User: How can a small protein grip a site that combines an exposed strand, whose backbone needs hydrogen-bond partners, with oily and charged side chains? The target is a bacterial acyl-CoA thioesterase, and the minibinder has 69 residues.

Target: MPNYYEMRLVVGFEETNVVGNVYFVNHLRWQGRCRELFIKEKCPELLTEIADGLYLATLHCSCDYFAELNAFDEVAVRMSLSSVKQNRVAMKFEYVRLKNGSEERVAFGEQEIACFKRENGQMEATPVPSALLVALEPYA

Starting binder: ESVAEKFLRFDEIMKRRHASVHIDADEEGVRVEFFADGRELFSVYFDYDDEDDDDLDLLRDYDFFPYRR

Computed backbone of the complex, before any changes:
């Protein structure tokens, strides 16, 4: 059983510098996408809690860039659990280029989110939902 | 130097050096710190209360800290 949840994508022109000014932001957007896909696939119960007022705030994220990605590269973004605290979850992201049966590590990212719930017009810290903790445990 | 120009400069640097970015957010704003070879190059700060700060759109990210609505 793998220690990570994987999202695969193919780099498009929109994500490169060929026609745009900002390339590095896409790695950070891919972290968010990977997290969303994880929730849909592995923790769909959380979607109900989000509809009922659970809010996941990104407190920080980071990316280290080792090698440049090009248009039409196939990329695997691999998310794993780094730590859990009272109302916070930290995740790690490995970015791998897939080519001709080989894998090349091209970047590494981190993200910490915090759980809040809207109560009486205020956002208050709330413990990480148990459904999310259970869903993340295999990826520690 | 504008935020957009800093972003472009970092994008060029990351092609040649070991670069990283760290983004931190709280209720008041977002701080973006840019590094190369372990040294901070520059940083930018976006204050949510700054009505004229169009530069925050350059991040195109609604997942950072809860925006007051």
């Amino acid at each position: 059983m793998p220690n990570y949840y994987e999202m695969r994508l193919v780099v498009g022109f929109e994500e490169t510098n060929v026609v745009g000014n900002v390339y590095f932001v896409n790695h950070l957007r891919w972290q968010g996408r990977c997290r969303e896909l994880f929730i849909k696939e592995k923790c769909p119960e959380l979607l109900t809690e989000i509809a009922d007022g659970l809010y996941l705030a990104t407190l920080h994220c980071s990316c280290d860039y080792f090698a440049e990605l090009n248009a039409f590269d196939e990329v695997a973004v691999r998310m794993s659990l780094s730590s859990v605290k009272q109302n916070r979850v930290a995740m790690k992201f490995e970015y791998v280029r897939l080519k001709n049966g080989s894998e090349e590590r091209v970047a590494f990212g981190e993200q910490e989110i915090a759980c809040f719930k809207r109560e009486n017009g205020q956002m208050e810290a709330t413990p990480v939902p148990s459904a999310l903790l259970v869903a993340l445990e295999p990826y520690a | 130097e504008s935020v957009a120009e800093k972003f472009l400069r970092f994008d060029e640097i990351m092609k040649r050096r070991h670069a990283s970015v760290h983004i931190d957010a709280d209720e008041e704003g977002v701080r973006v710190e840019f590094f190369a070879d372990g040294r901070e190059l520059f940083s930018v700060y976006f204050d949510y209360d700054d009505e004229d700060d169009d530069d925050l759109d350059l991040l195109r990210d609604y997942d950072f800290f809860p925006y007051r609505r």

Expert: The starting binder pairs its first strand with the target's and lays a helix and a loop alongside. All structures and binding effects here, however plausible, are computed rather than measured. Names like F24 denote target residues, while binder residues go by position. Each round is compared with the parent sequence, the best so far.

User: What does F to P at position 65 do?

Expert: This loop phenylalanine rests on L59 and F116. Predicted affinity holds steady, so the parent sequence stays. Proline touches A57 and L59, suggesting that reaching F116 is optional.

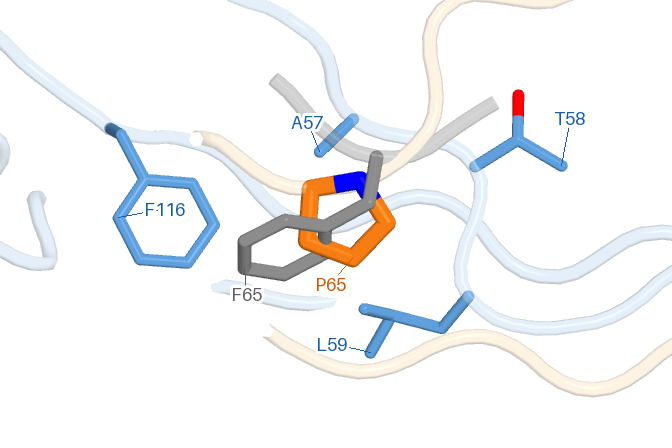
F to P at position 65 near A57, L59 and F116, with the old side chain gray, the new orange and target residues blue. The close-ups each come from a single predicted structure, whose polar contacts are dashed; some don't hold up in repeat predictions, and the text doesn't count them.

User: And P to G at position 66?

Expert: The proline lies against Y55 and A57. Affinity is expected to stay level, and the mutation is dropped. Glycine makes no lasting contact, but position 65 picks up A57, perhaps compensating.

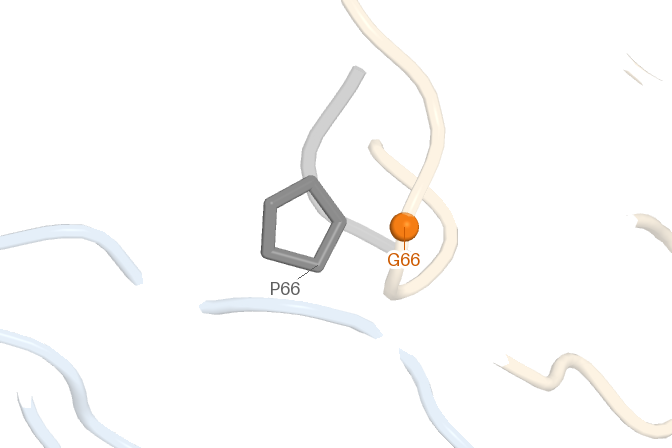
P to G at position 66, with the old binder overlaid on the new pose.

User: What about F to V at position 10?

Expert: This helix residue packs against F24 and Y65. Predicted affinity decreases, so phenylalanine stays. Valine reaches neither ring and is probably too short to bury this aromatic patch.

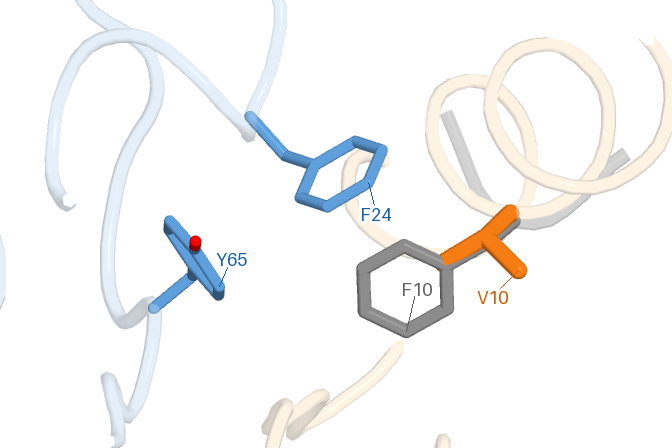
F to V at position 10, beside F24 and Y65.

User: Suppose we combine F to R at position 7, F to H at 10, V to W at 21 and Y to W at 62?

Expert: The first three all touch F24, while position 62 has no stable contact. The set is expected to reduce affinity sharply and is discarded. No reliable bound structure emerges, so blame is uncertain, though polarity and crowding around F24 are plausible causes.

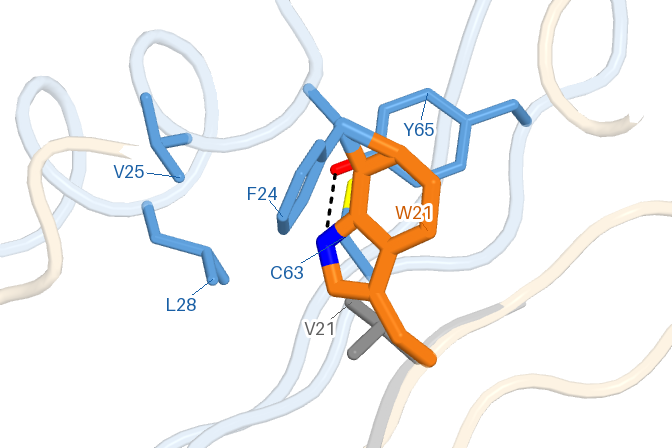
V to W at position 21, among F24, L28 and Y65.

User: How about F to L at position 7, V to T at 21, A to G at 25 and F to Y at 65?

Expert: Originally these meet F24, the F24/L28/Y65 cluster, the L59 backbone and L59/F116, respectively. Predicted affinity decreases, and none is kept. The strand pairing survives, but threonine trades L28 for a hydrogen bond to Y65, and tyrosine only grazes the target. Lost nonpolar contact may be responsible.

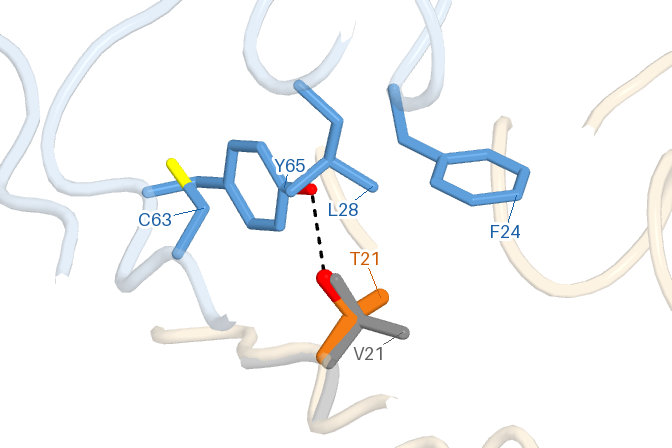
V to T at position 21, with F24, L28, C63 and Y65.

User: What follows from A to R at position 4, L to D at 8, D to N at 11 and M to I at 14?

Expert: Positions 4 and 8 lack steady partners, 11 bonds to N17 and touches Y23, and 14 covers F24 and Y65. Together the mutations are expected to enhance affinity, and all enter the parent sequence. Arginine brushes Y23, aspartate hydrogen-bonds to it, asparagine bonds to N21 and the F24 backbone, and isoleucine retains Y65. The new polar network may explain the gain, although no mutation is isolated.

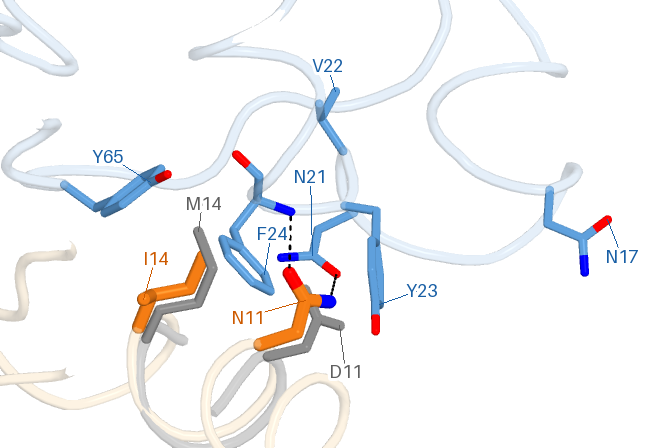
D to N at position 11 and M to I at 14, near N21, Y23, F24 and Y65.

User: Then F to Y at position 7, N to L at 11, I to V at 14 and F to L at 65?

Expert: Position 7 now contacts F24 and V25, 11 makes those hydrogen bonds, 14 touches Y65, and 65 skims A57 and T58. A large decrease in predicted affinity rules this set out. Tyrosine loses V25, and leucine at 11 packs on N17 and Y23 but cannot form asparagine's bonds, a likely cost.

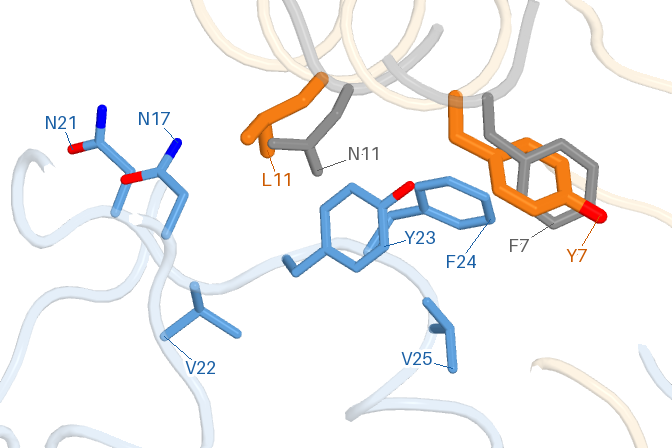
N to L at position 11 and F to Y at 7, near N21, Y23, F24 and V25.

User: What of R to H at position 4, D to E at 8, K to E at 15 and R to F at 17?

Expert: Positions 4 and 8 meet Y23, 15 lies against N21 and E68, and 17 grazes Y65. This combination is expected to reduce affinity and is set aside. Position 8 loses its hydrogen bonds, and 15 brings negative charge beside E68. Either could hurt.

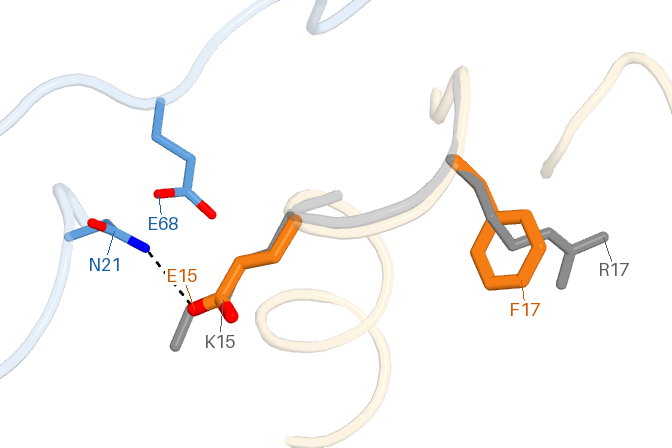
K to E at position 15 and R to F at 17, with N21 and E68.

User: And H to R at position 18?

Expert: The loop histidine only brushes Y65 and F66. Predicted affinity barely moves, so histidine remains. Arginine packs against F66, apparently adding little.

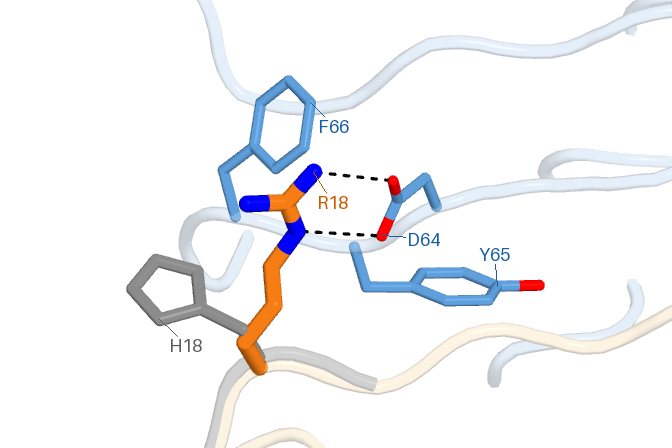
H to R at position 18, near D64, Y65 and F66.

User: What happens with Y to M at position 62?

Expert: In the current parent sequence, this tyrosine leans on L28 and R29. Predicted affinity increases, and methionine is carried forward. It keeps L28 and gains a backbone-mediated hydrogen bond with T58. Positions 58 and 60 gain such bonds with R29, although 61 loses its salt bridge there. A flexible side chain may let the loop settle better.

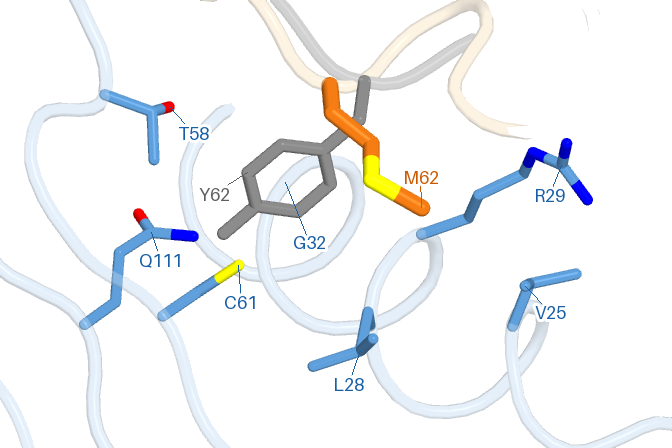
Y to M at position 62, near L28, R29 and T58.

User: Consider F to L at position 10, I to L at 14, V to I at 21 and F to Y at 64.

Expert: The first three share Y65, with 10 and 21 also on F24, while 64 meets Y55 and T58. Predicted affinity decreases steeply, leaving the parent sequence in place. Positions 14, 21 and 64 gain contacts, yet 10 loses both aromatic partners and 60 its bond to R29. The added packing apparently cannot compensate.

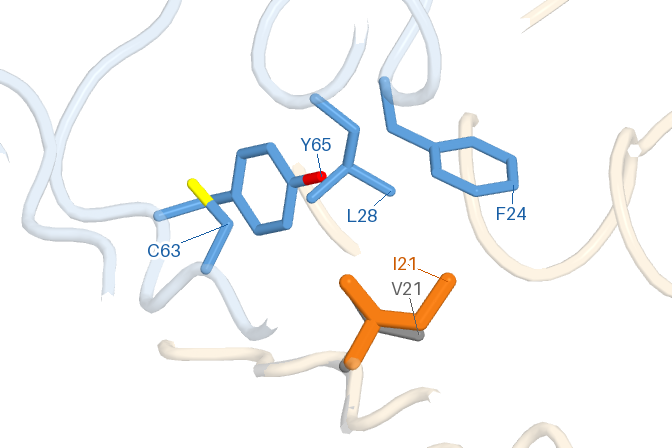
V to I at position 21, with F24, L28, C63 and Y65.

User: What about D to W at position 8, V to R at 21, D to T at 24 and A to M at 25?

Expert: These engage Y23, F24/Y65, H60 and the L59 backbone, respectively. The mutations are expected to reduce affinity greatly and are rejected. The binder's placement becomes too uncertain to read contacts, but burying arginine among aromatic rings is one suspect.

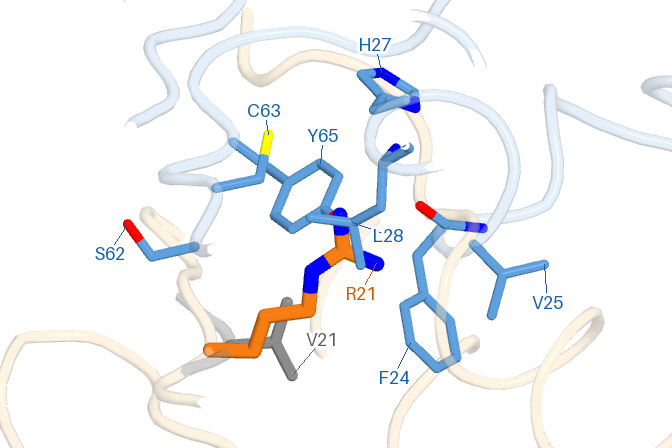
V to R at position 21, overlaid on the earlier pose near F24, L28 and Y65.

User: And I to M at position 14 alone?

Expert: Isoleucine touches Y65. Predicted affinity is essentially unchanged, so it stays. Methionine regains F24 without evident benefit, suggesting that the earlier four-mutation gain owed more to positions 4, 8 or 11.

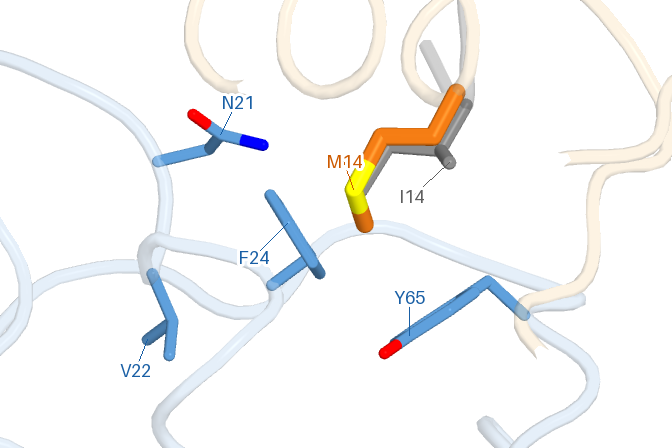
I to M at position 14, beside F24 and Y65.

User: How do F to L at position 10, I to Q at 14, A to I at 19 and I to V at 23 fare?

Expert: Positions 10 and 14 pack on Y65, 19 pairs with its backbone, and 23 bonds to H60 and C61. Predicted affinity decreases markedly, and the set is dropped. Isoleucine at 19 adds packing on Y65, but leucine keeps only F24 and glutamine scarcely reaches the target. A looser helix contact is the likely problem.

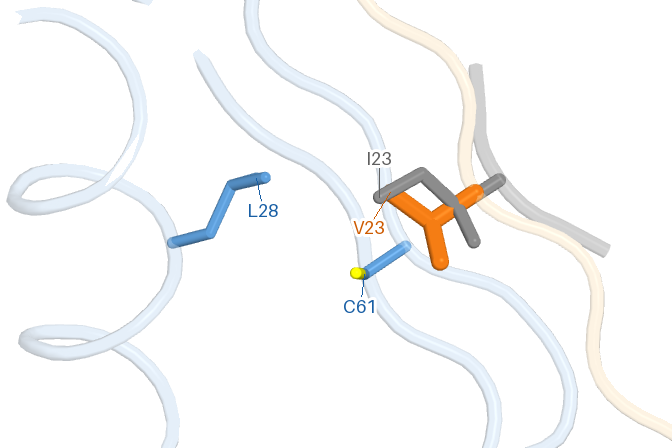
I to V at position 23, with L28 and C61.

User: What does K to R at position 15 do?

Expert: Lysine lies against N21 and E68. No real change in affinity is expected, and lysine is retained. Arginine forms a salt bridge with E68, perhaps offset by the cost of shedding water.

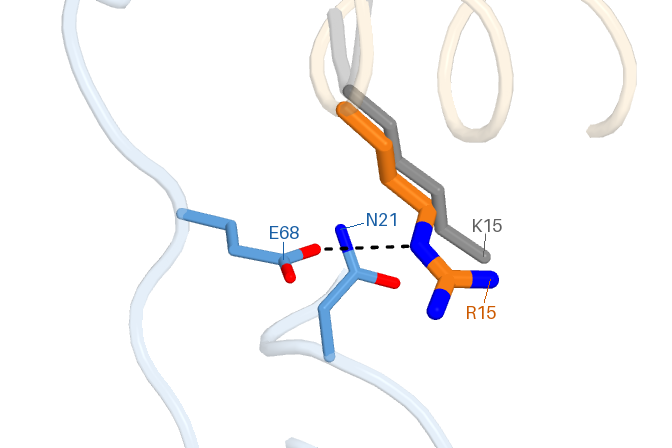
K to R at position 15, near N21 and E68.

User: And I to V at position 23 by itself?

Expert: Isoleucine packs on C61 and bonds to it and H60. Predicted affinity stays about level, so the parent sequence stands. Valine loses the H60 bond but preserves both C61 interactions. Its companions therefore probably caused the earlier drop.

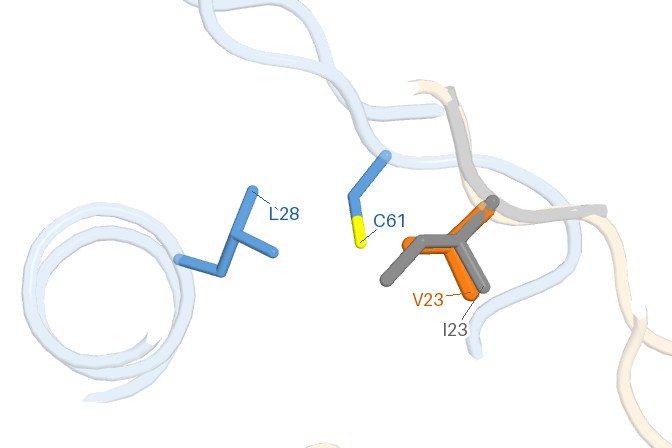
I to V at position 23, beside L28 and C61.

User: What about F to R at position 7, A to G at 19, R to I at 60 and F to Y at 64?

Expert: These contact F24/V25, the Y65 backbone, R29 and Y55/T58, respectively. They are expected to reduce affinity and are not adopted. Tyrosine gains a hydrogen bond to E36, but isoleucine leaves R29, position 21 leaves F24, and helix bonds to N21 and Y23 are lost. Those losses may outweigh the gain.

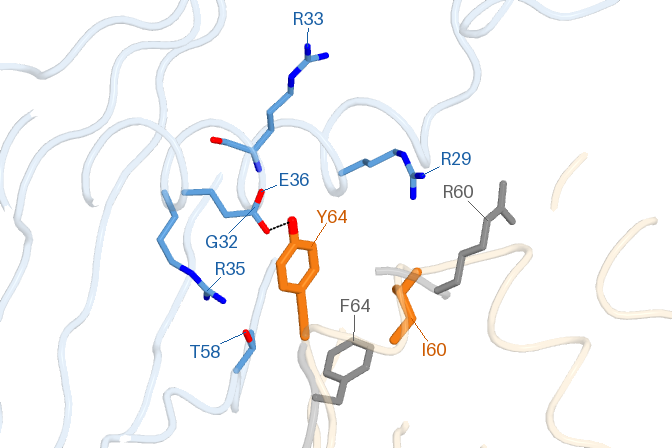
F to Y at position 64 and R to I at 60, near R29, E36 and T58.

User: Which design comes out best, and what does this target want?

Expert: The best carries R4, D8, N11, I14 and M62 on the binder, with a large increase in predicted affinity over the start.

Final binder: ESVREKFDRFNEIIKRRHASVHIDADEEGVRVEFFADGRELFSVYFDYDDEDDDDLDLLRDMDFFPYRR

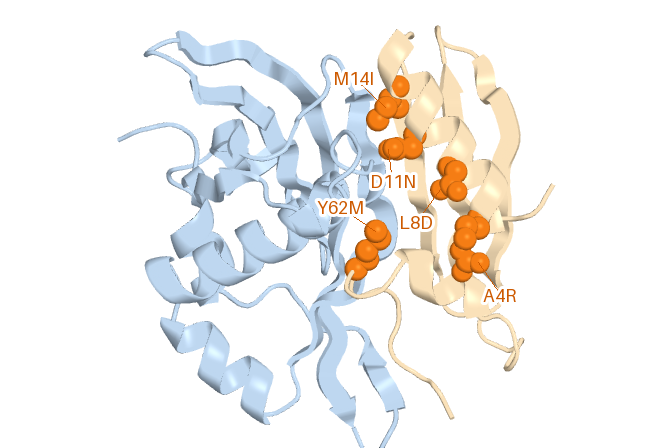
The final complex, target pale blue and binder pale orange, with changed side chains as orange spheres.

The predictions favor a strand whose positions 19, 21, 23 and 25 pair with Y65, C63, C61 and L59. Around F24 and Y65, they favor phenylalanine at 10, the clearest single requirement, and isoleucine or methionine at 14. Phenylalanine at 7 and valine at 21 also look preferable, though they change only in groups. Aspartate at 8 and asparagine at 11 suit the polar groups around N21 and Y23, and methionine at 62 suits L28. Positions 15, 18, 23, 65 and 66 tolerate some change. The predictions argue against shrinking position 10 and, less certainly, against bulk or charge at 21, a nonpolar residue at 11 and an acid facing E68.